The starting design is a 63-residue helical minibinder that sits against the strands and neighbouring loops of its target, a secreted antimicrobial peptide from Aspergillus.

Target sequence: MKLFTIITLLASASATIVYPYTSASCGGSTVGRITSCGCTNMGANYKIKGAKLNFQKATASFYKGKNCEGVFISKASDQSCVKLPVGWSSFGSVKIHGGTC

Starting binder: MDFEEVIKLAREAQKNGDPEALQEYVLALKKAGYAEELKKEVEKFKKEFGEEEVEYMERVINA

Folding the sequences together gives this model.
Amino acid sequence: MKLFTIITLLASASATIVYPYTSASCGGSTVGRITSCGCTNMGANYKIKGAKLNFQKATASFYKGKNCEGVFISKASDQSCVKLPVGWSSFGSVKIHGGTC
Amino acid sequence: MDFEEVIKLAREAQKNGDPEALQEYVLALKKAGYAEELKKEVEKFKKEFGEEEVEYMERVINA
């Protein structure tokens, strides 16, 4: 059980997983897999227009802009496809927070 | 606890995109017994920020 103790002290990943898509309907293949607690910028190489959320305790907050600042929506359940809110052209960043974080 | 001071902090957290601070302030108000006042404030938040953007605050209140 020694390995378990060391790993848990260093863990910054969440059990919640965000899968970003360039398709607004989450069609085709995801372009990533986000598990890091805290803020992750999206769309460096892609316009992210949808996201699948595999929820496990930690909330995923989706931001219009980068760096997890300003206008956001939050999801705290499984989502087959998180849709863009009215007036958003893409998701700029996502913050995974609460729960196991 | 001063409801007006803490709800002002919650409004700033909502505006700035800080869901963790928003949760902290809303839970503090709920624990202090301000649940009914919070429900009234949700309607003001919806007018200012939009319904979908305020769903997180509502979820924290109702948790």

The binder touches the target with two regions. Around the turn between helices 1 and 2, its N16 makes a backbone-to-backbone hydrogen bond with target G70, and the backbone of its G17 bonds to target Y63. Binder P19 rests on target F72 and H97, and binder E20 also leans on that histidine. Over on helix 4, binder E52 meets target P85, while binder Y56 lies across target F72, S74 and H97.

All structures and binding effects here are computed, and only experiments could confirm them. Each candidate is made from, and compared with, the best design so far, called the incumbent.

What does N to T at position 16, at the end of helix 1, do?

Result: a predicted loss. The asparagine bonds to target G70 through its backbone, which threonine could also do in principle, yet the candidate has no reliable bound pose. Threonine branches close to the main chain and may distort the end of the helix.

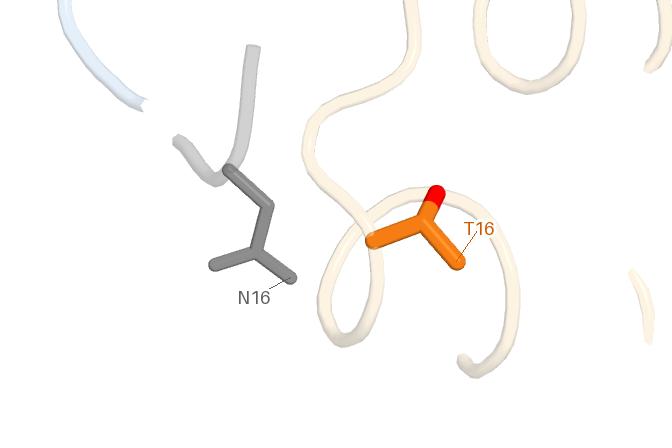
N to T at position 16 on the earlier pose, with the old side chain gray and the new one orange; target residues, blue in close-ups, are too distant to appear here. Dashes in these pictures mark polar contacts in a single prediction; only those that persist from model to model count as bonds in the text.

How about E to D at position 20, early in helix 2?

Result: a large predicted gain, and this candidate becomes the incumbent. Glutamate only rests against target H97, whereas aspartate hydrogen bonds to it. Removing one methylene keeps the charge and probably holds the carboxylate in a more useful place.

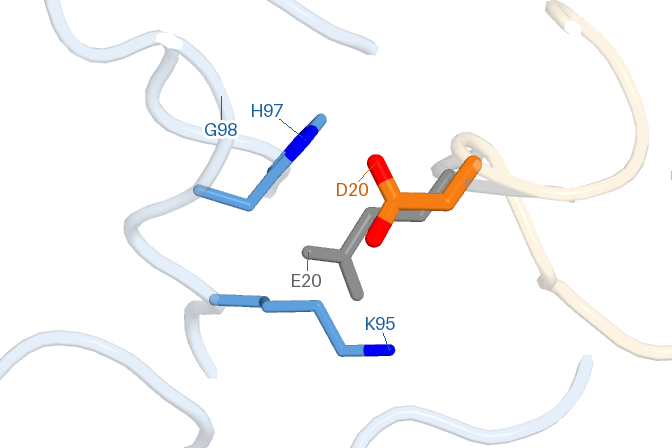
E to D at position 20, with target K95, H97 and G98.

What happens with K to Q at position 15 in helix 1, together with D to I at position 18 in the following loop?

Result: the pair is expected to reduce affinity sharply. Binder K15 only grazes target G70, as binder D18 does target F72, but the candidate cannot be placed with confidence. Such light contacts explain little. Isoleucine may upset the turn, though neither mutation is tested alone.

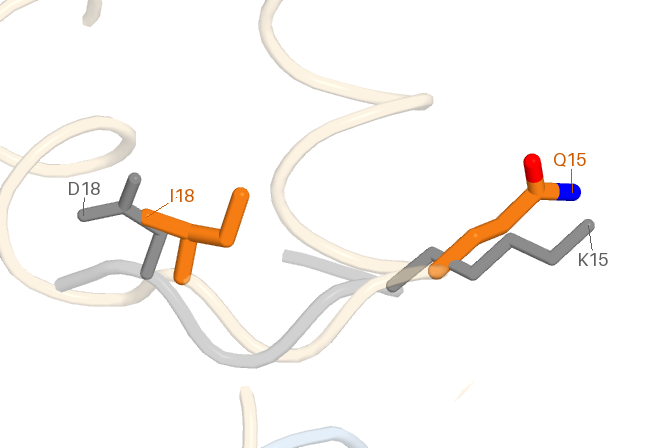
K to Q at position 15 and D to I at position 18, laid onto the earlier pose.

How does Y to W at position 56, on helix 4, fare?

Result: a large predicted loss. The incumbent's tyrosine lies against target F72 and S74, and no convincing complex emerges with tryptophan. Its fused rings may be too bulky for the space over this strand.

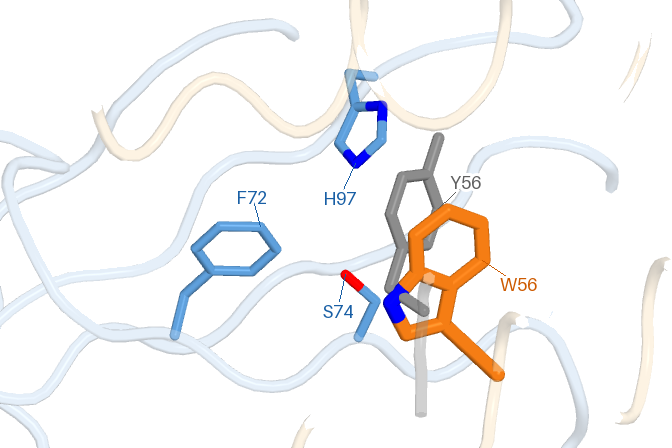
Y to W at position 56, with target F72, S74 and H97.

What follows from P to L at position 19, at the start of helix 2?

Result: predicted affinity falls steeply. Proline nestles against the rings of target F72 and H97, while leucine leaves the binder's placement uncertain. Proline's compact ring suits aromatic surfaces and also stiffens the backbone, a combination leucine probably cannot supply.

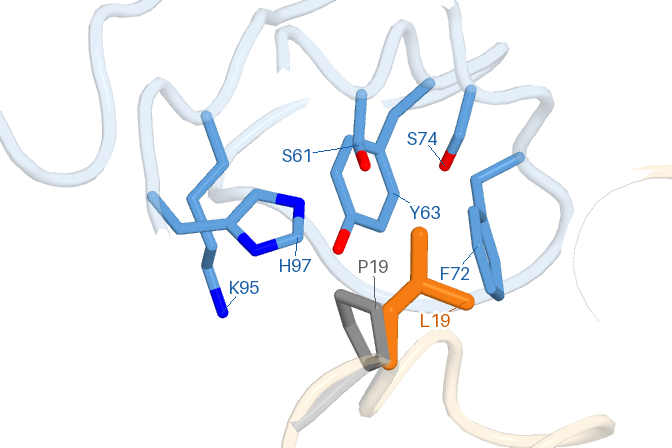
P to L at position 19 on the earlier pose, with target S61, Y63, F72, S74, K95 and H97.

What about D to T at position 20, combined with E to I at position 52 on helix 4?

Result: a large predicted loss. In the incumbent, D20 hydrogen bonds to target H97 and E52 rests on target P85. The candidate, which has no dependable pose, swaps an acid for a branched side chain in both contact regions, so either mutation could be responsible.

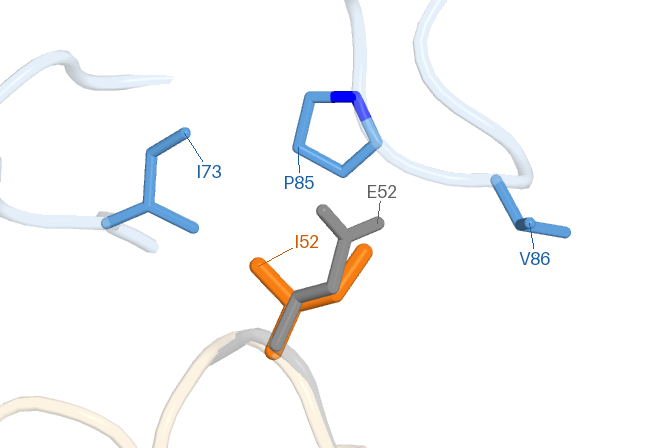
E to I at position 52 on the earlier pose, with target I73, P85 and V86.

Where do D to N at position 18 and R to V at position 59, on helix 4, take the design?

Result: together they are expected to reduce affinity greatly. Binder D18 merely brushes target F72, but binder R59 hydrogen bonds to the backbone of target S74. Valine has neither the reach nor the donor groups for that bond, which may be why no clear pose appears, although the loop mutation could contribute.

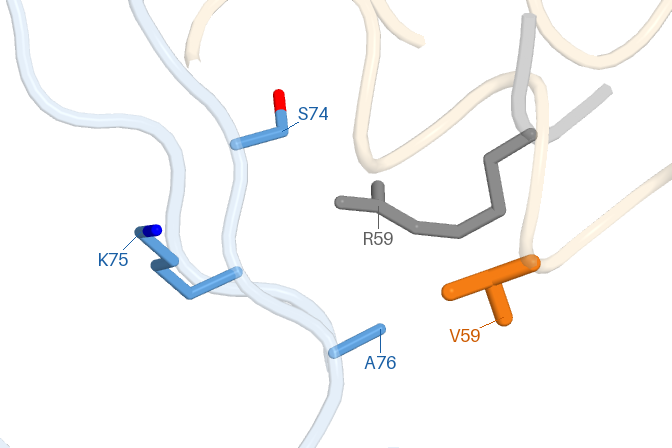
R to V at position 59, with target S74, K75 and A76.

What comes of E to H at position 53 with Y to F at position 56, both on helix 4?

Result: a predicted gain, and both mutations carry forward. Binder E53 touches target V71 and hydrogen bonds to target W88. Histidine instead lies against target V71, P85 and W88 and bonds to the backbone of target F72. A ring with polar nitrogens seems well suited to a largely nonpolar patch beside an available backbone group.

At position 56, tyrosine's contacts with target F72 and S74 give way to phenylalanine's with target S74 and H97. Elsewhere, binder R59 picks up target A76, and binder D20 loses its hydrogen bond to target H97. The credit cannot be assigned to either mutation alone.

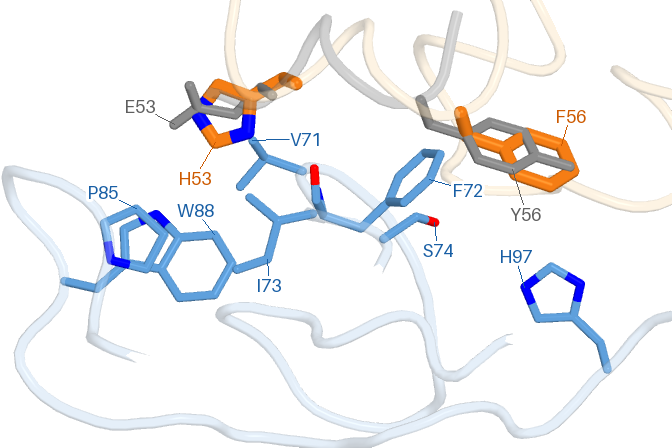
E to H at position 53 and Y to F at position 56, with target V71, F72, S74, P85, W88 and H97.

How does the design respond to H to V at position 53?

Result: with a large predicted loss. Histidine covers target V71, P85 and W88 while bonding to the backbone of target F72, and the valine candidate finds no trustworthy pose. A short nonpolar side chain apparently cannot replace that mix of reach and hydrogen bonding.

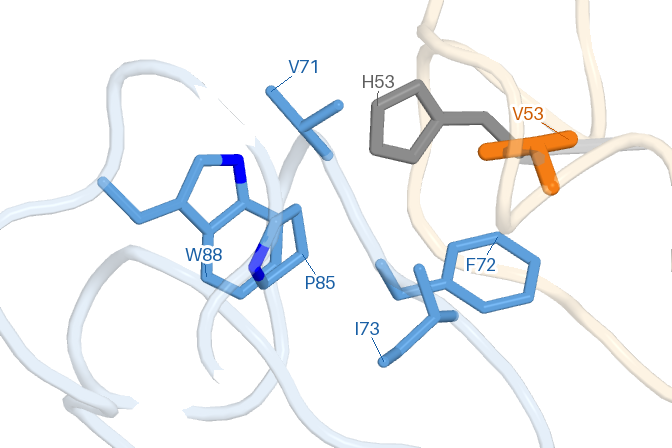
H to V at position 53, with target V71, F72, I73, P85 and W88.

What is the effect of D to S at position 2, in the binder's opening loop?

Result: it is expected to enhance affinity, giving a new incumbent. Neither residue keeps up a contact with the target, so the interface offers no explanation. Removing a negative charge or altering the start of helix 1 might act indirectly.

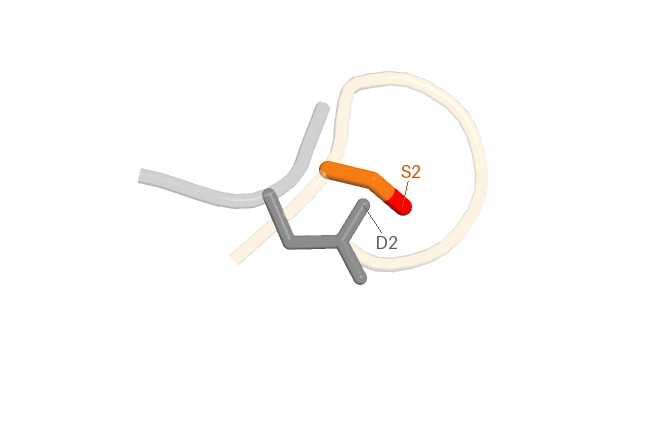
D to S at position 2, with no target residue near enough to draw.

What about H to A at position 53?

Result: a large predicted loss. Histidine's bond to the backbone of target F72 and its packing against target P85 and W88 give way to an uncertain pose. Since alanine favours helices and still fares badly, like valine, the missing histidine side chain is the likelier cause in both cases.

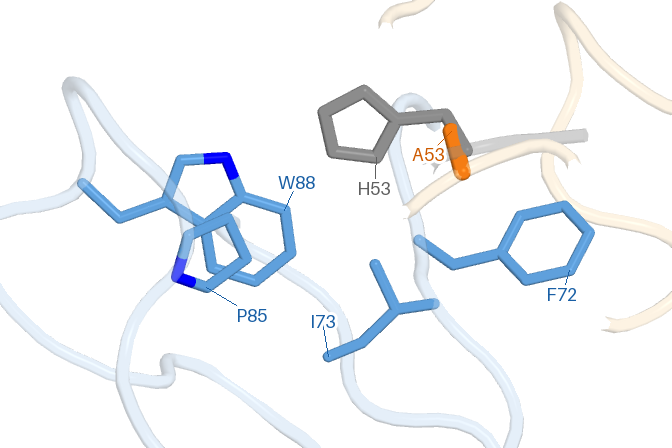
H to A at position 53, with target F72, I73, P85 and W88.

How does P to S at position 19 turn out?

Result: this mutation is expected to reduce affinity markedly. Proline sits on target F72 and H97, and serine yields no credible complex. With both a larger nonpolar residue and a small polar one faring poorly, proline's particular shape and rigidity appear to matter.

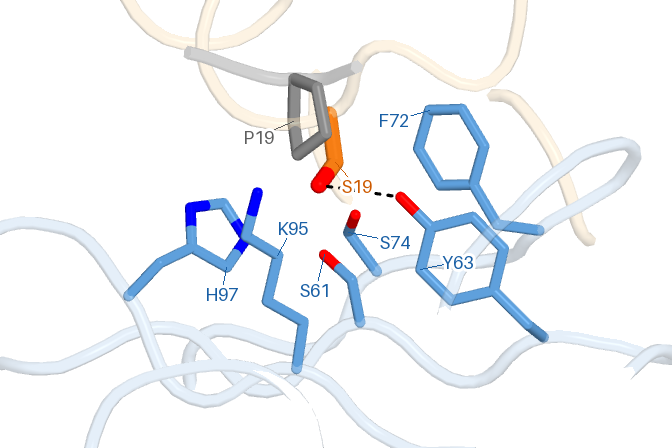
P to S at position 19, with target S61, Y63, F72, S74, K95 and H97.

What does E to T at position 55, on helix 4, bring?

Result: a large predicted loss. The incumbent's glutamate forms a salt bridge with target K75. Threonine is short and neutral, and giving up that charge pair may be why the candidate lacks a well-defined pose.

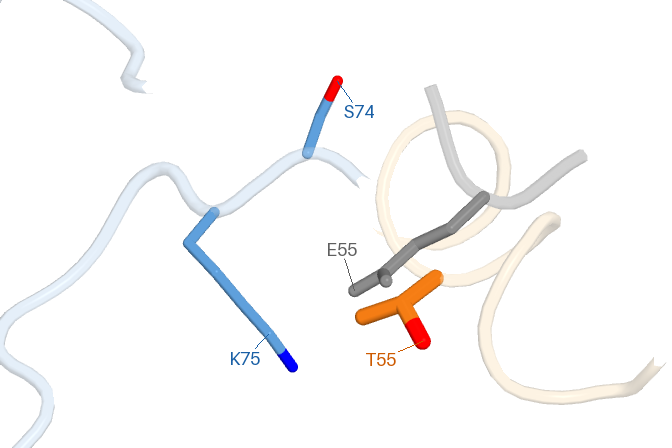
E to T at position 55, with target S74 and K75.

And E to H at position 55?

Result: predicted affinity drops far below the incumbent's. Histidine reaches farther than threonine but still offers target K75 no negative charge, and the placement is again unreliable. Extra length alone does not seem to replace the salt bridge.

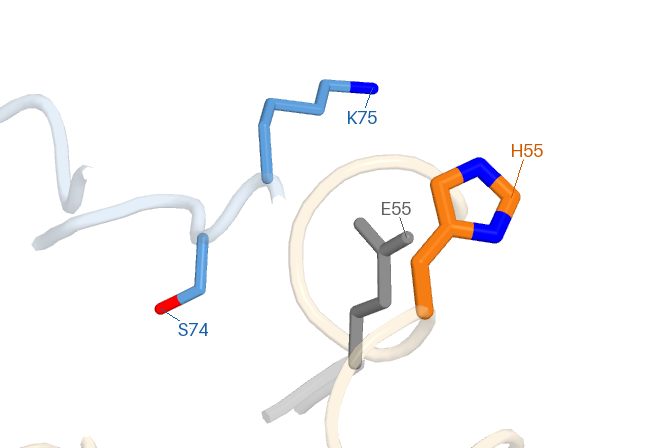
E to H at position 55, with target S74 and K75.

What happens with E to Y at position 52?

Result: a heavy predicted loss. Glutamate here rests on target P85 and hydrogen bonds to the backbone of target V86, whereas tyrosine leaves the complex unresolved. A bulky, rigid ring may fit this target loop less well than a flexible acid.

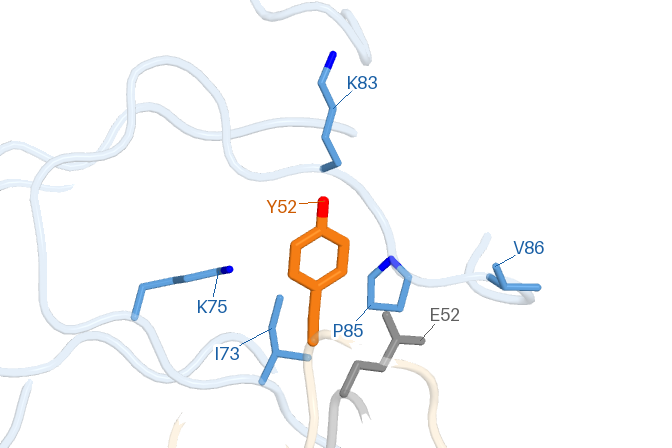
E to Y at position 52, with target I73, K75, K83, P85 and V86.

How does N to K at position 16 fare?

Result: a predicted gain, so lysine stays. The backbone bond to target G70 survives. Binder E52 gains contact with target I73 and binder R59 bonds to the backbone of target S74, while binder P19 loses touch with target F72. Lysine suits a helix better than threonine does, which could explain their opposite outcomes where the contact runs through the backbone.

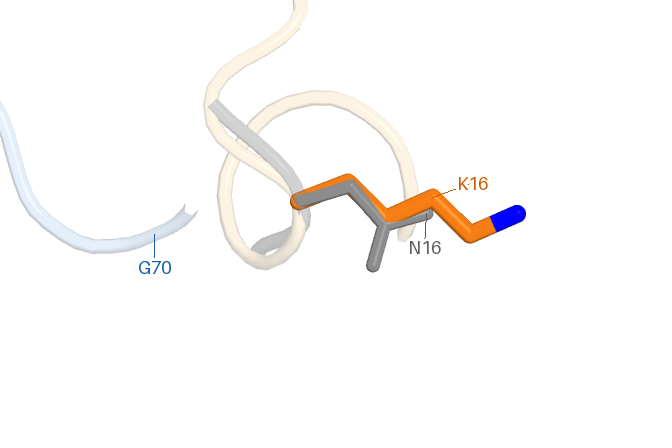
N to K at position 16, with target G70.

What of Y to A at position 25 in helix 2, plus I to V at position 61 in helix 4?

Result: the pair is expected to enhance affinity, and both mutations are kept. Neither position touches the target consistently, before or after. Binder E55 does gain a hydrogen bond to the backbone of target S74, while binder E52 leaves target I73. The smaller side chains may let the helices settle differently, but their separate effects are unknown.

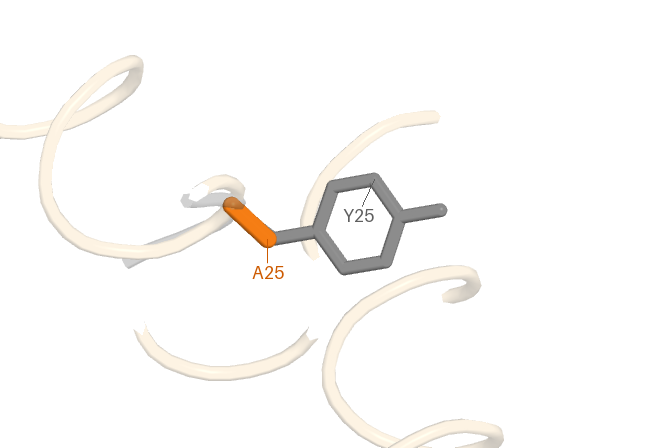
Y to A at position 25, with no target residue near enough to draw.

What does E to Y at position 55 do?

Result: a large predicted loss. Glutamate now both bonds to the backbone of target S74 and pairs with target K75, and the tyrosine candidate has no secure pose. As with threonine and histidine, the missing carboxylate is the simplest explanation.

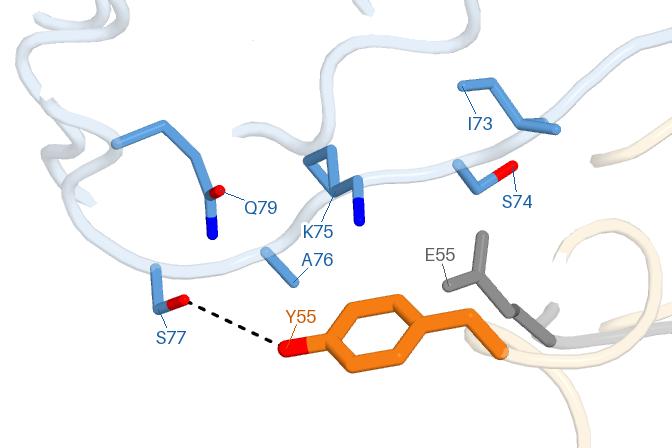
E to Y at position 55, with target I73, S74, K75, A76, S77 and Q79.

The best design overall carries D to S at position 2, N to K at position 16, E to D at position 20, Y to A at position 25, E to H at position 53, Y to F at position 56 and I to V at position 61. It shows a large predicted gain over the start, and its interface is modelled with confidence.

Final binder: MSFEEVIKLAREAQKKGDPDALQEAVLALKKAGYAEELKKEVEKFKKEFGEEHVEFMERVVNA

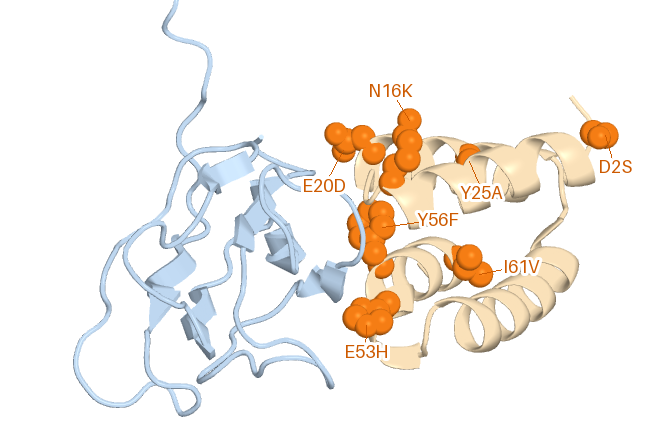
The whole final complex, with the target pale blue, the binder pale orange and side chains that differ from the start as orange spheres.

For this target, the predictions favour a helix laid along the strand from target F72 to K75, combining ring packing with hydrogen bonds to the target's backbone. Binder position 53 does best with histidine, which covers target V71, P85 and W88 and bonds to the backbone of target F72. Position 55 calls for glutamate to engage target S74 and K75, and position 56 for a single aromatic ring over target F72, S74 and H97. Flanking these, the favoured binder keeps E52 against target P85 and R59 against target S74 and A76, though that arginine is never changed on its own.

At the binder's turn, the predictions favour a helix-friendly residue such as lysine at position 16, followed by glycine, their backbones bonding to target G70 and Y63. They also favour proline at position 19, finally seated on target K95 and H97, and a short acid at position 20, which ends up in a salt bridge with target K95. Mutations away from the interface can help too. The changes to avoid in the binder are threonine at 16, replacing the proline at 19, small nonpolar residues at 53, removing the charge at 55, and the added bulk of tyrosine at 52 or tryptophan at 56.